# Side-chain replacements in a minibinder against a fatty acid-binding protein-like target

The target is the 14 kDa fatty acid-binding protein-like protein of Saccoglossus kowalevskii.

Target sequence: MSILQLMIGKWKHDRDSDDDDLIEVLMQGMGLPLAVARITACSSPVINISQNGDVYCIQFDIEKQSFVATFKIGQPFDEMTNPMGKKRKSLTYIDDEGRLVMKAVDPKDTFISIWNVQGDELTTTLVDDDEKAVRYYHRV

Starting minibinder: MKNKEIRLSPEEFEELAQMFIDYEKGGEPILAFIINMLGIEDWELGDDKIILTYYAANSDDPNELVEITVYKQ

The two are predicted to dock like this:
């Protein structure tokens, strides 16, 4: 079963690898002041992943707001941004380890998310330059 | 109620306090984004701590509150 098929479903935030690492990645990747990044890190998102044909939809429900990425593998797409955020043109591919990678098309935007599933655990590995953090979710 | 704690240096704390003051005057877009994203219902600005509350919308009990206490070290 492909990683994409394993990802389909609903996932609830469980824990993070390291709070300081998550805060650093949020500061760098989203351009947030430290205090705001710390407040953001308190969120517990729900992720809903669905497929219609070759189109995938990842919806993040972050308490009161939802953010949606709708894409075909390998094709650039515009991410739904926060109400104040910049739009990001992104693309996805499967890496050599069979994980889903989502990255910006612009090479100056160094933020990357790496998605993997093992059993009933989804991980999102957030990387920006030399900062790295993992958010863990369980299937519901 | 779920409780979370954040500890900031005095400089970081005063910066956050000023962001809330600026938000109340309509001039803080970053904080406005976070307030809207979490659905922050209320905040209290004190000399040594800031208290934020929002509903845990993704929990089994959507009326459960999350309280974040931000301390000035």
């Amino acid at each position: 079963m492909s990683i994409l098929q394993l990802m389909i479903g609903k996932w609830k935030h469980d824990r993070d690898s390291d709070d300081d690492d998550l805060i650093e990645v949020l500061m760098q990747g989203m351009g947030l002041p430290l205090a705001v990044a710390r407040i953001t890190a308190c969120s517990s998102p729900v992720i809903n992943i669905s497929q219609n044909g070759d189109v995938y939809c990842i919806q993040f429900d972050i308490e009161k707001q939802s953010f949606v990425a709708t894409f075909k593998i390998g094709q650039p797409f515009d991410e739904m941004t926060n109400p104040m955020g910049k739009k990001r043109k992104s693309l996805t591919y499967i890496d050599d380890e069979g994980r889903l990678v989502m990255k910006a098309v612009d090479p100056k935007d160094t933020f990357i998310s790496i998605w993997n599933v093992q059993g009933d655990e989804l991980t999102t590995t957030l990387v920006d330059d030399d900062e790295k953090a993992v958010r863990y979710y369980h299937r519901v | 109620m779920k409780n979370k704690e954040i500890r900031l240096s005095p400089e970081e704390f005063e910066e956050l306090a000023q962001m809330f003051i600026d938000y109340e005057k309509g001039g803080e877009p970053i904080l406005a984004f976070i307030i809207n994203m979490l659905g922050i219902e209320d905040w209290e600005l004190g000399d040594d701590k800031i208290i934020l509350t929002y509903y845990a919308a993704n929990s089994d009990d959507p009326n459960e509150l999350v309280e974040i206490t931000v301390y000035k070290q």

All structures and changes in binding described here are predictions, not measurements.

## 1. Arg7Thr and Ala56Lys

With Arg7Thr and Ala56Lys in the binder, the modelled interaction gets much weaker than in the starting design, which remains the working design. Both positions only graze the target, before and after. However, the binder's nearby Asn58 loses its hydrogen bonds to the backbone of target Ser44 and Asp61, suggesting a disturbed loop.

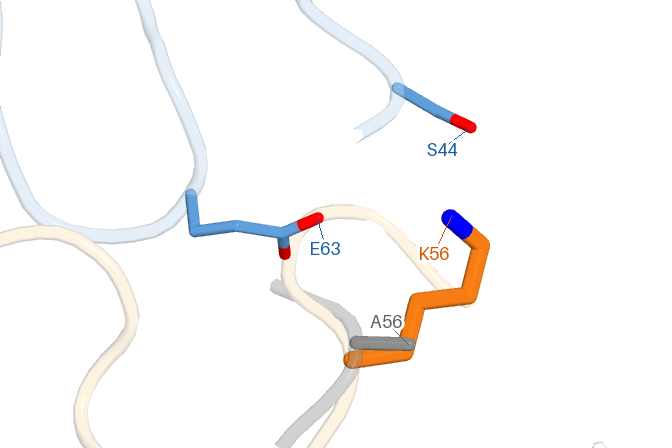
Ala56Lys near target Ser44 and Glu63, with the old side chain gray, the new one orange and target residues blue. The close-ups each come from a single predicted structure, whose polar contacts are dashed; the description keeps to bonds found in a majority of the models.

## 2. Phe33His, Leu38Lys, Tyr55Lys and Asp60Asn

These replacements are computed to be strongly unfavorable, and the mutant has no reliable placement on the target. In the working design, Phe33 lies against target Phe67 and Pro83, Leu38 rests on target Glu63, and Asp60 forms a salt bridge with target Lys12. Making nonpolar contacts polar and removing a paired charge could each contribute.

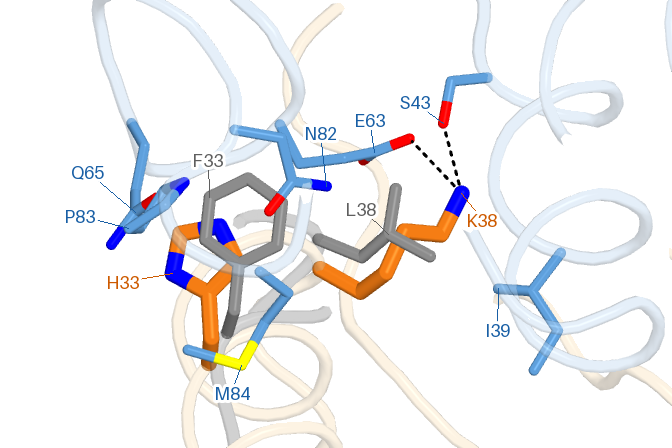
Leu38Lys and Phe33His, with target residues including Ser43, Glu63 and Pro83.

## 3. Glu12Asp and Phe33Leu

The modelled interaction gets stronger, and this mutant becomes the working design. In the binder's second helix, Leu33 keeps the contact with target Pro83 and exchanges target Phe67 for Met84, so the site seems to accept an aliphatic side chain too. The shorter Asp12 withdraws from target Leu34, while the binder's Arg7 gains a backbone hydrogen bond to target Arg38. Neither replacement can be credited alone.

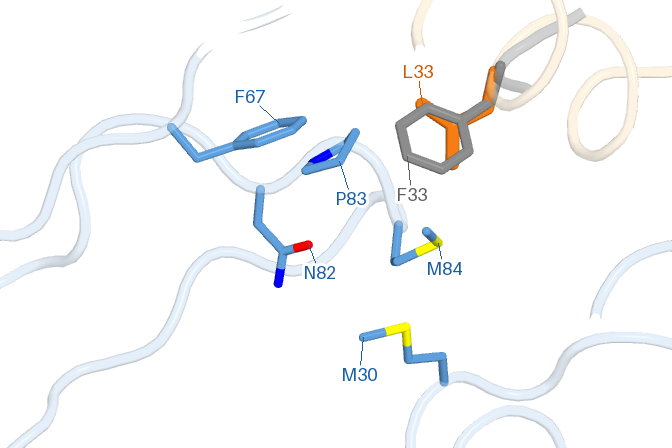
Phe33Leu beside target Phe67, Pro83 and Met84.

## 4. Leu38Gln and Glu41Lys

This pair is computed to be highly unfavorable, leaving the binding mode uncertain. Leu38 lies against target Ser43 and Glu63, where a polar amide may be a poor substitute. Glu41 has no consistent target contact, so any effect of reversing its charge would probably be indirect.

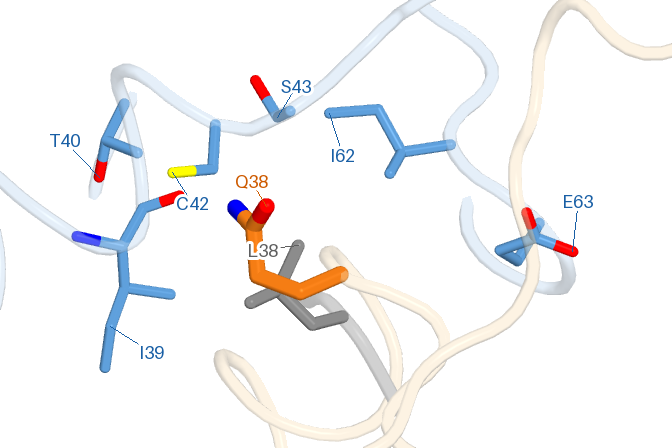
Leu38Gln among target residues including Ile39, Ser43 and Glu63.

## 5. Lys25Asp, Met37Arg, Tyr54Phe and Asn58Asp

The modelled interaction weakens sharply, and no dependable complex emerges. Met37 sits among target Ile62, Gln65 and Phe67, a largely nonpolar site where burying arginine's charge would likely be costly. Asp58 also brings a negative charge to where Asn58 bonds with the backbone of target Asp61. Tyr54 rests on target Glu63, while Lys25 has no lasting contact.

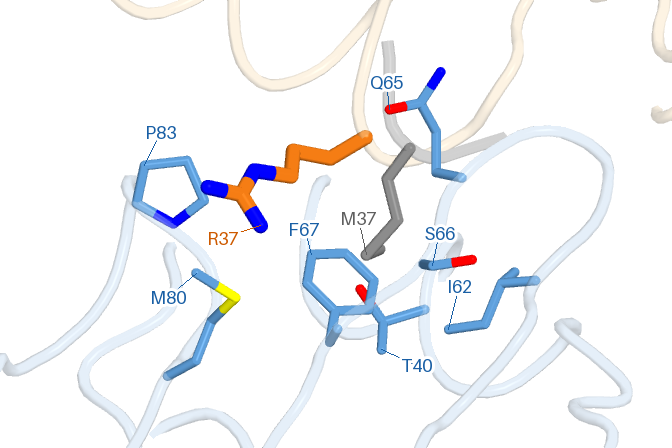
Met37Arg with target residues including Ile62, Gln65 and Phe67.

## 6. Leu8Ile, Asp12Glu, Ser59Trp and Asp60Trp

Together these are computed to be very unfavorable, with no trustworthy bound structure. Isoleucine changes the branching of Leu8, which lies on target Ala35, and Trp60 cannot supply the salt bridge to target Lys12. Asp12 and Ser59 hardly reach the target, and Glu12 simply restores the starting residue.

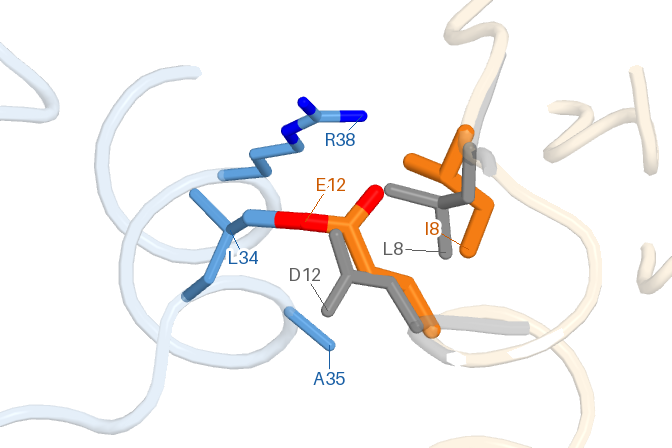
Asp12Glu and Leu8Ile near target Leu34, Ala35 and Arg38.

## 7. Met19Phe and Ala56Asn

Here the modelled interaction gets far weaker, and the mutant cannot be placed reliably. Met19, in the binder's first helix, touches target Val36, and a rigid ring may fit there less easily than flexible methionine. Ala56 only skims target Glu63, but both mutants that replace it fare poorly, so the loop may also be sensitive.

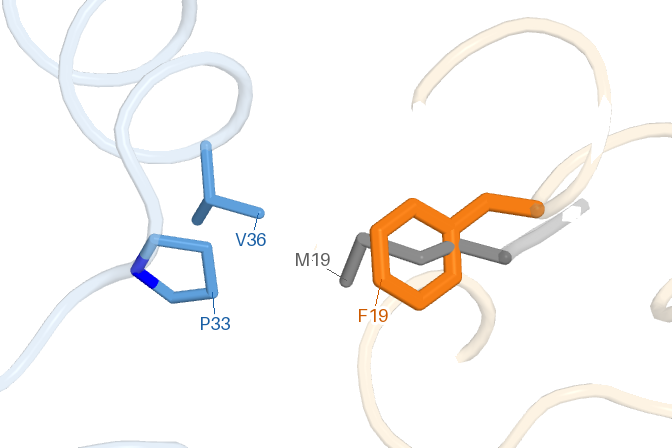
Met19Phe beside target Pro33 and Val36.

## 8. Leu8Ala and Asp60Ala

The two alanines are computed to be strongly unfavorable, and the complex is poorly defined. Shortening Leu8 would remove packing against target Ala35, and Ala60 cannot pair with target Lys12. Mutant 6 alters the same positions, so their effects remain entangled.

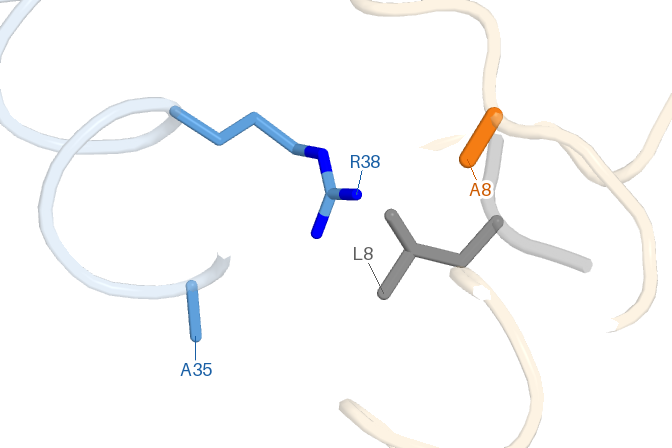
Leu8Ala near target Ala35 and Arg38.

## 9. Ile6Glu and Leu33Asn

A large weakening of the modelled interaction follows, with no credible binding mode. Ile6, on the binder's first strand, lies against target Arg38 and Ile39, and Leu33 against target Pro83 and Met84. Glutamate might in principle pair with the arginine, but both replacements give up hydrophobic surface that probably matters more.

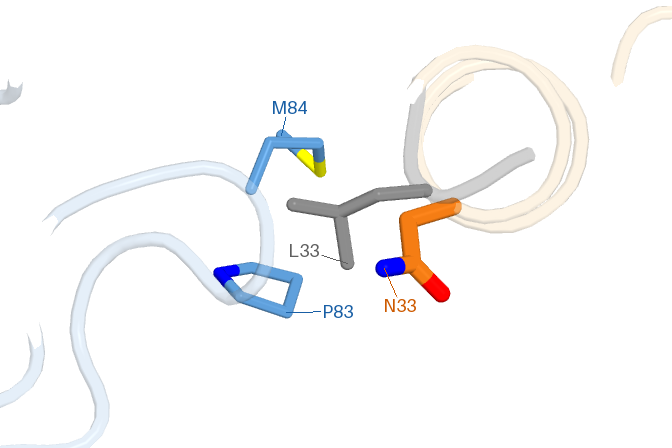
Leu33Asn beside target Pro83 and Met84.

## 10. Ile30Asn, Tyr54Asp, Asn58Tyr and Ile68Leu

This combination is computed to be highly unfavorable, and its position on the target is unresolved. Asn30 puts an amide where isoleucine meets target Pro33 and Val36, and Asp54 may repel target Glu63. Tyrosine is unlikely to reproduce the hydrogen bonds of Asn58 to the backbone of target Ser44 and Asp61. Leu68 reshapes a contact with target Cys42.

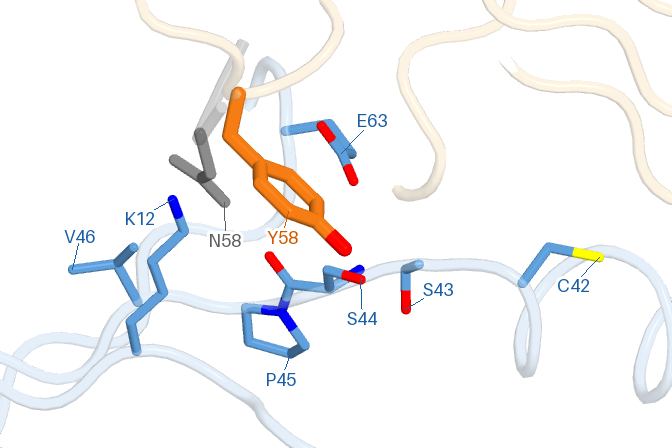
Asn58Tyr, overlaid on the working design's pose, with target residues including Lys12, Ser44 and Val46.

## 11. Lys4His, Leu33Trp, Ile34Leu and Met37Leu

With these replacements the modelled interaction grows stronger, and all are carried into the working design. Trp33 keeps target Pro83, leaves Met84 and reaches target Met30, Leu32 and Val36. Leu34 extends from target Val36 to Ile39 and Thr40. Leu37 retains methionine's packing partners, and His4 stays on target Cys42.

The binder's Asn36 gains a backbone hydrogen bond to target Gln65, while Leu37 lacks methionine's bond to that residue and the binder's Arg7 loses its bond to target Arg38. Broader hydrophobic coverage by the second helix plausibly explains the gain, though no replacement is isolated.

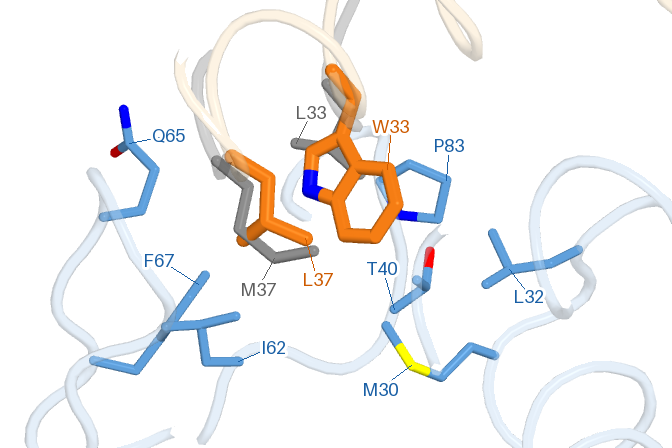
Met37Leu and Leu33Trp with target residues including Met30, Leu32, Ile62 and Phe67.

## 12. Leu37Tyr and Ser59Trp

This pair is computed to be favorable and enters the working design. Tyr37 keeps target Ile62 and Phe67 and reaches Thr40 and Thr81, giving up leucine's contacts with target Lys64 and Gln65. A ring with a hydroxyl seems suited to this mix of hydrocarbon and threonine side chains. Trp59 only brushes target Lys64.

Elsewhere, the binder's Lys2 gains a salt bridge with target Glu63 and Arg7 recovers its backbone bond, while Asn58 loses its bond to target Ser44. The benefit may therefore partly reflect a resettled interface.

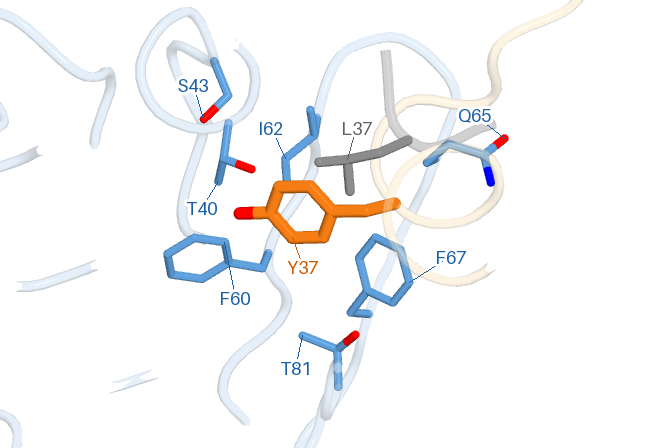
Leu37Tyr among target residues including Thr40, Ile62, Phe67 and Thr81.

## 13. Leu16Gln and Trp59Tyr

The modelled interaction becomes much weaker, with no reliable arrangement of the partners. Leu16 covers Ala35 and Ile39 on the target's helix, which offer a glutamine side chain little to hydrogen-bond with. That seems the likelier cause, since Trp59 is peripheral.

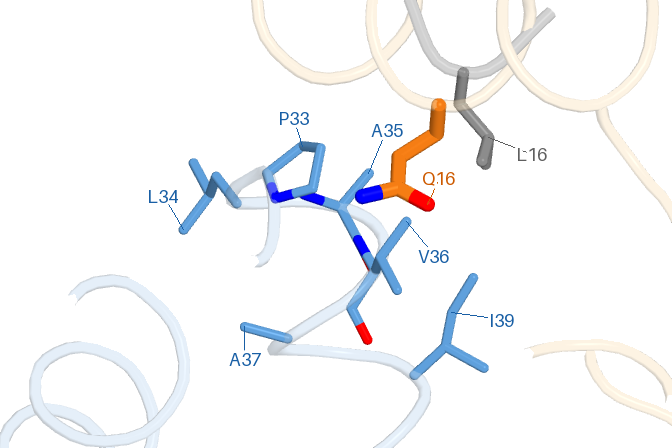
Leu16Gln, overlaid on the working design's pose, near target residues including Ala35 and Ile39.

## 14. Glu15Arg and Asn36Leu

These replacements are computed to be very unfavorable. Position 15 just grazes target Pro33 with either side chain, but Leu36 loses the backbone hydrogen bond to target Gln65. The binder's Lys2, Ala57 and Val66 also lose interactions with target Glu63. Leucine has the same backbone groups as asparagine, so the lost bond suggests a change in positioning.

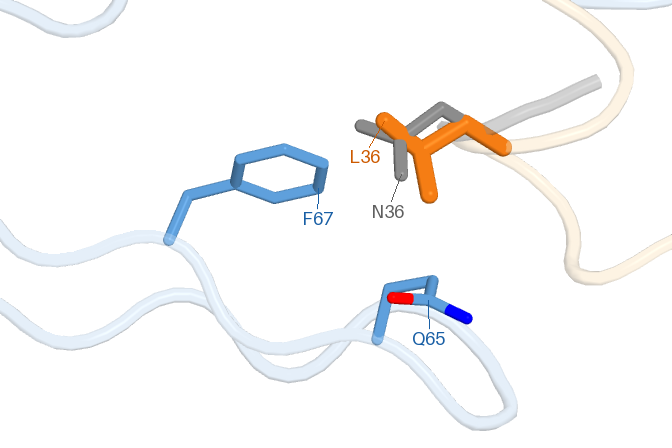
Asn36Leu near target Gln65 and Phe67.

## 15. Lys2Glu, Leu16Ala, Leu34Phe and Ala57Gly

The modelled interaction gets far weaker, and the binding mode is undetermined. Glu2 replaces a salt bridge to target Glu63 with likely repulsion, and Gly57 may loosen the loop that bonds to the same residue. Ala16 offers less surface to target Ala35 and Ile39, while Phe34 may crowd target Val36 and Ile39.

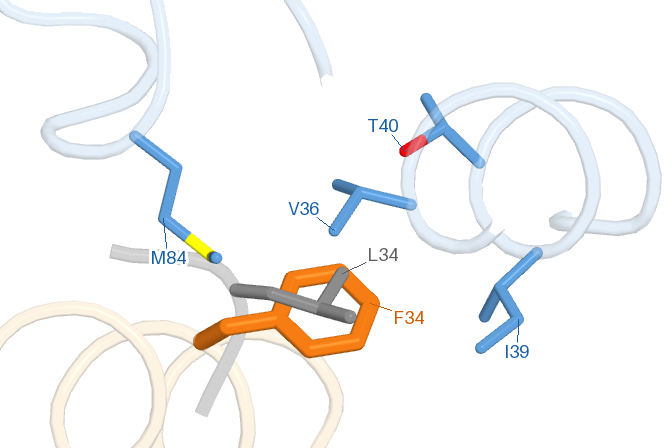
Leu34Phe with target Val36, Ile39, Thr40 and Met84.

## 16. Ile30Phe and Tyr37Lys

This mutant is computed to be strongly unfavorable. Phe30 keeps target Pro33 but trades Val36 for Pro83 and Met84. Lys37 still touches target Ile62 and Phe67 but loses both threonines, and the binder's Lys2 salt bridge disappears. As with arginine in mutant 5, a charge at position 37 may be poorly tolerated.

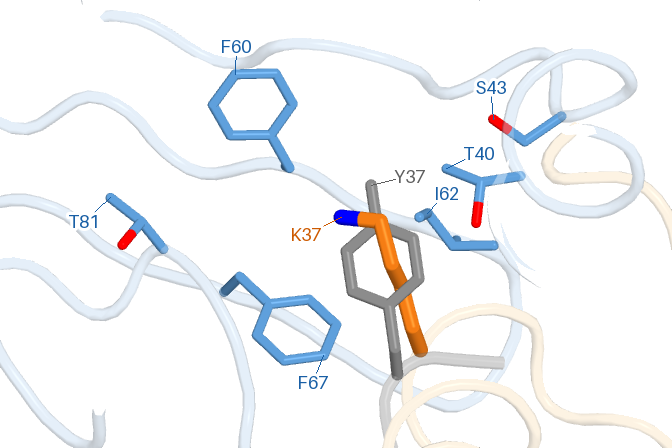
Tyr37Lys among target residues including Thr40, Ile62, Phe67 and Thr81.

## 17. His4Lys and Trp59Ser

Restoring these starting residues makes the modelled interaction weaker, so His4 and Trp59 stay. Lys4 still lies on target Cys42, and Ser59 has no persistent contact. The binder's Asn58 regains its bond to target Ser44, but the Lys2 salt bridge and the packing of Ile6 on target Cys42 are lost. Direct contacts at the replaced positions explain little.

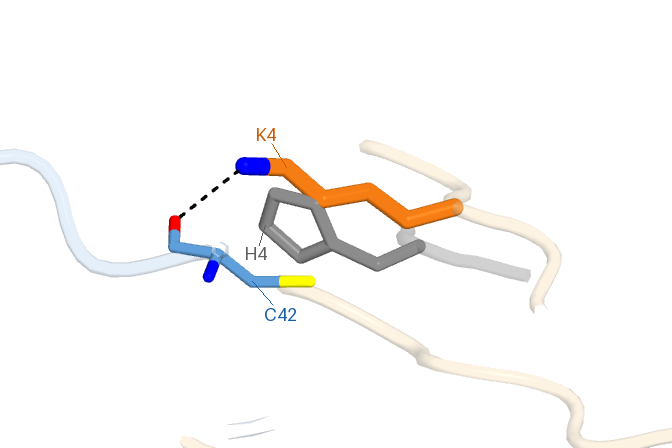
His4Lys beside target Cys42.

## 18. Glu15Asp and Leu38Val

Although chemically conservative, this pair is computed to be highly unfavorable. Asp15 loses a faint contact with target Pro33. Leu38 lightly touches target Ile39, Ser43, Ile62 and Gln65, whereas Val38 settles on Ser43. The binder shifts, gaining some packing but losing the Lys2 salt bridge and the Asn36 backbone bond. Leucine may help set the position of the second helix, which valine suits less well.

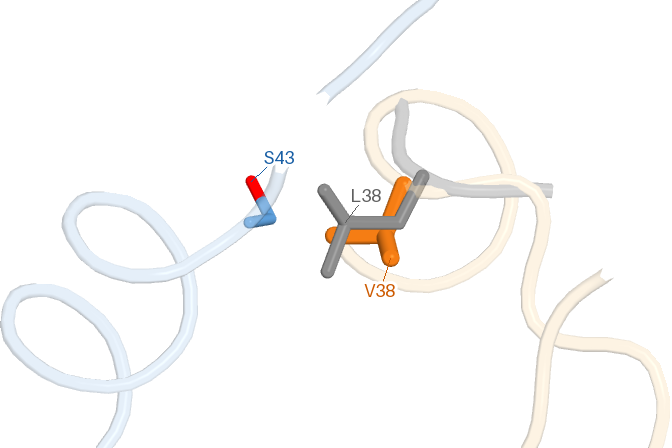
Leu38Val beside target Ser43, with the working design overlaid on the mutant's pose.

## What the predictions favor

The best design is mutant 12, with a confidently modelled interface and far stronger predicted binding than the start. It carries Lys4His, Glu12Asp, Phe33Trp, Ile34Leu, Met37Tyr and Ser59Trp.

Final sequence: MKNHEIRLSPEDFEELAQMFIDYEKGGEPILAWLINYLGIEDWELGDDKIILTYYAANWDDPNELVEITVYKQ

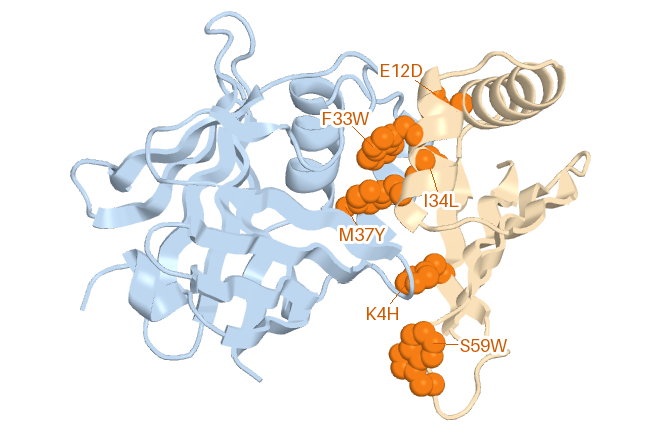
The final complex, with the target pale blue, the binder pale orange and side chains that differ from the start as orange spheres.

Every mutant combines replacements, so preferences at single positions are inferences. The predictions favor large, uncharged side chains on the binder's second helix. Trp33 covers target Met30, Leu32 and Pro83 and, in the final model, hydrogen-bonds to target Thr81. Tyr37 lies against target Thr40, Ile62, Phe67 and Thr81.

Target Pro33, Ala35, Val36, Ile39 and Cys42 appear to want aliphatic partners, supplied by the binder's Ile6, Leu8, Leu16, Met19, Ile30, Leu34 and Ile68. At the edges, the models favor Lys2 opposite target Glu63, and backbone hydrogen bonds from the binder's Arg7, Asn36 and Ala57 to target Arg38, Gln65 and Glu63, respectively. His4 and Trp59 together are preferred to the starting residues.

The predictions argue against small polar residues at binder position 33, positive charge at 37, acids facing target Glu63, and polar or shortened side chains at the aliphatic contacts. They also discourage phenylalanine at 19, 30 or 34, and replacing Leu38, even though its final contacts are light.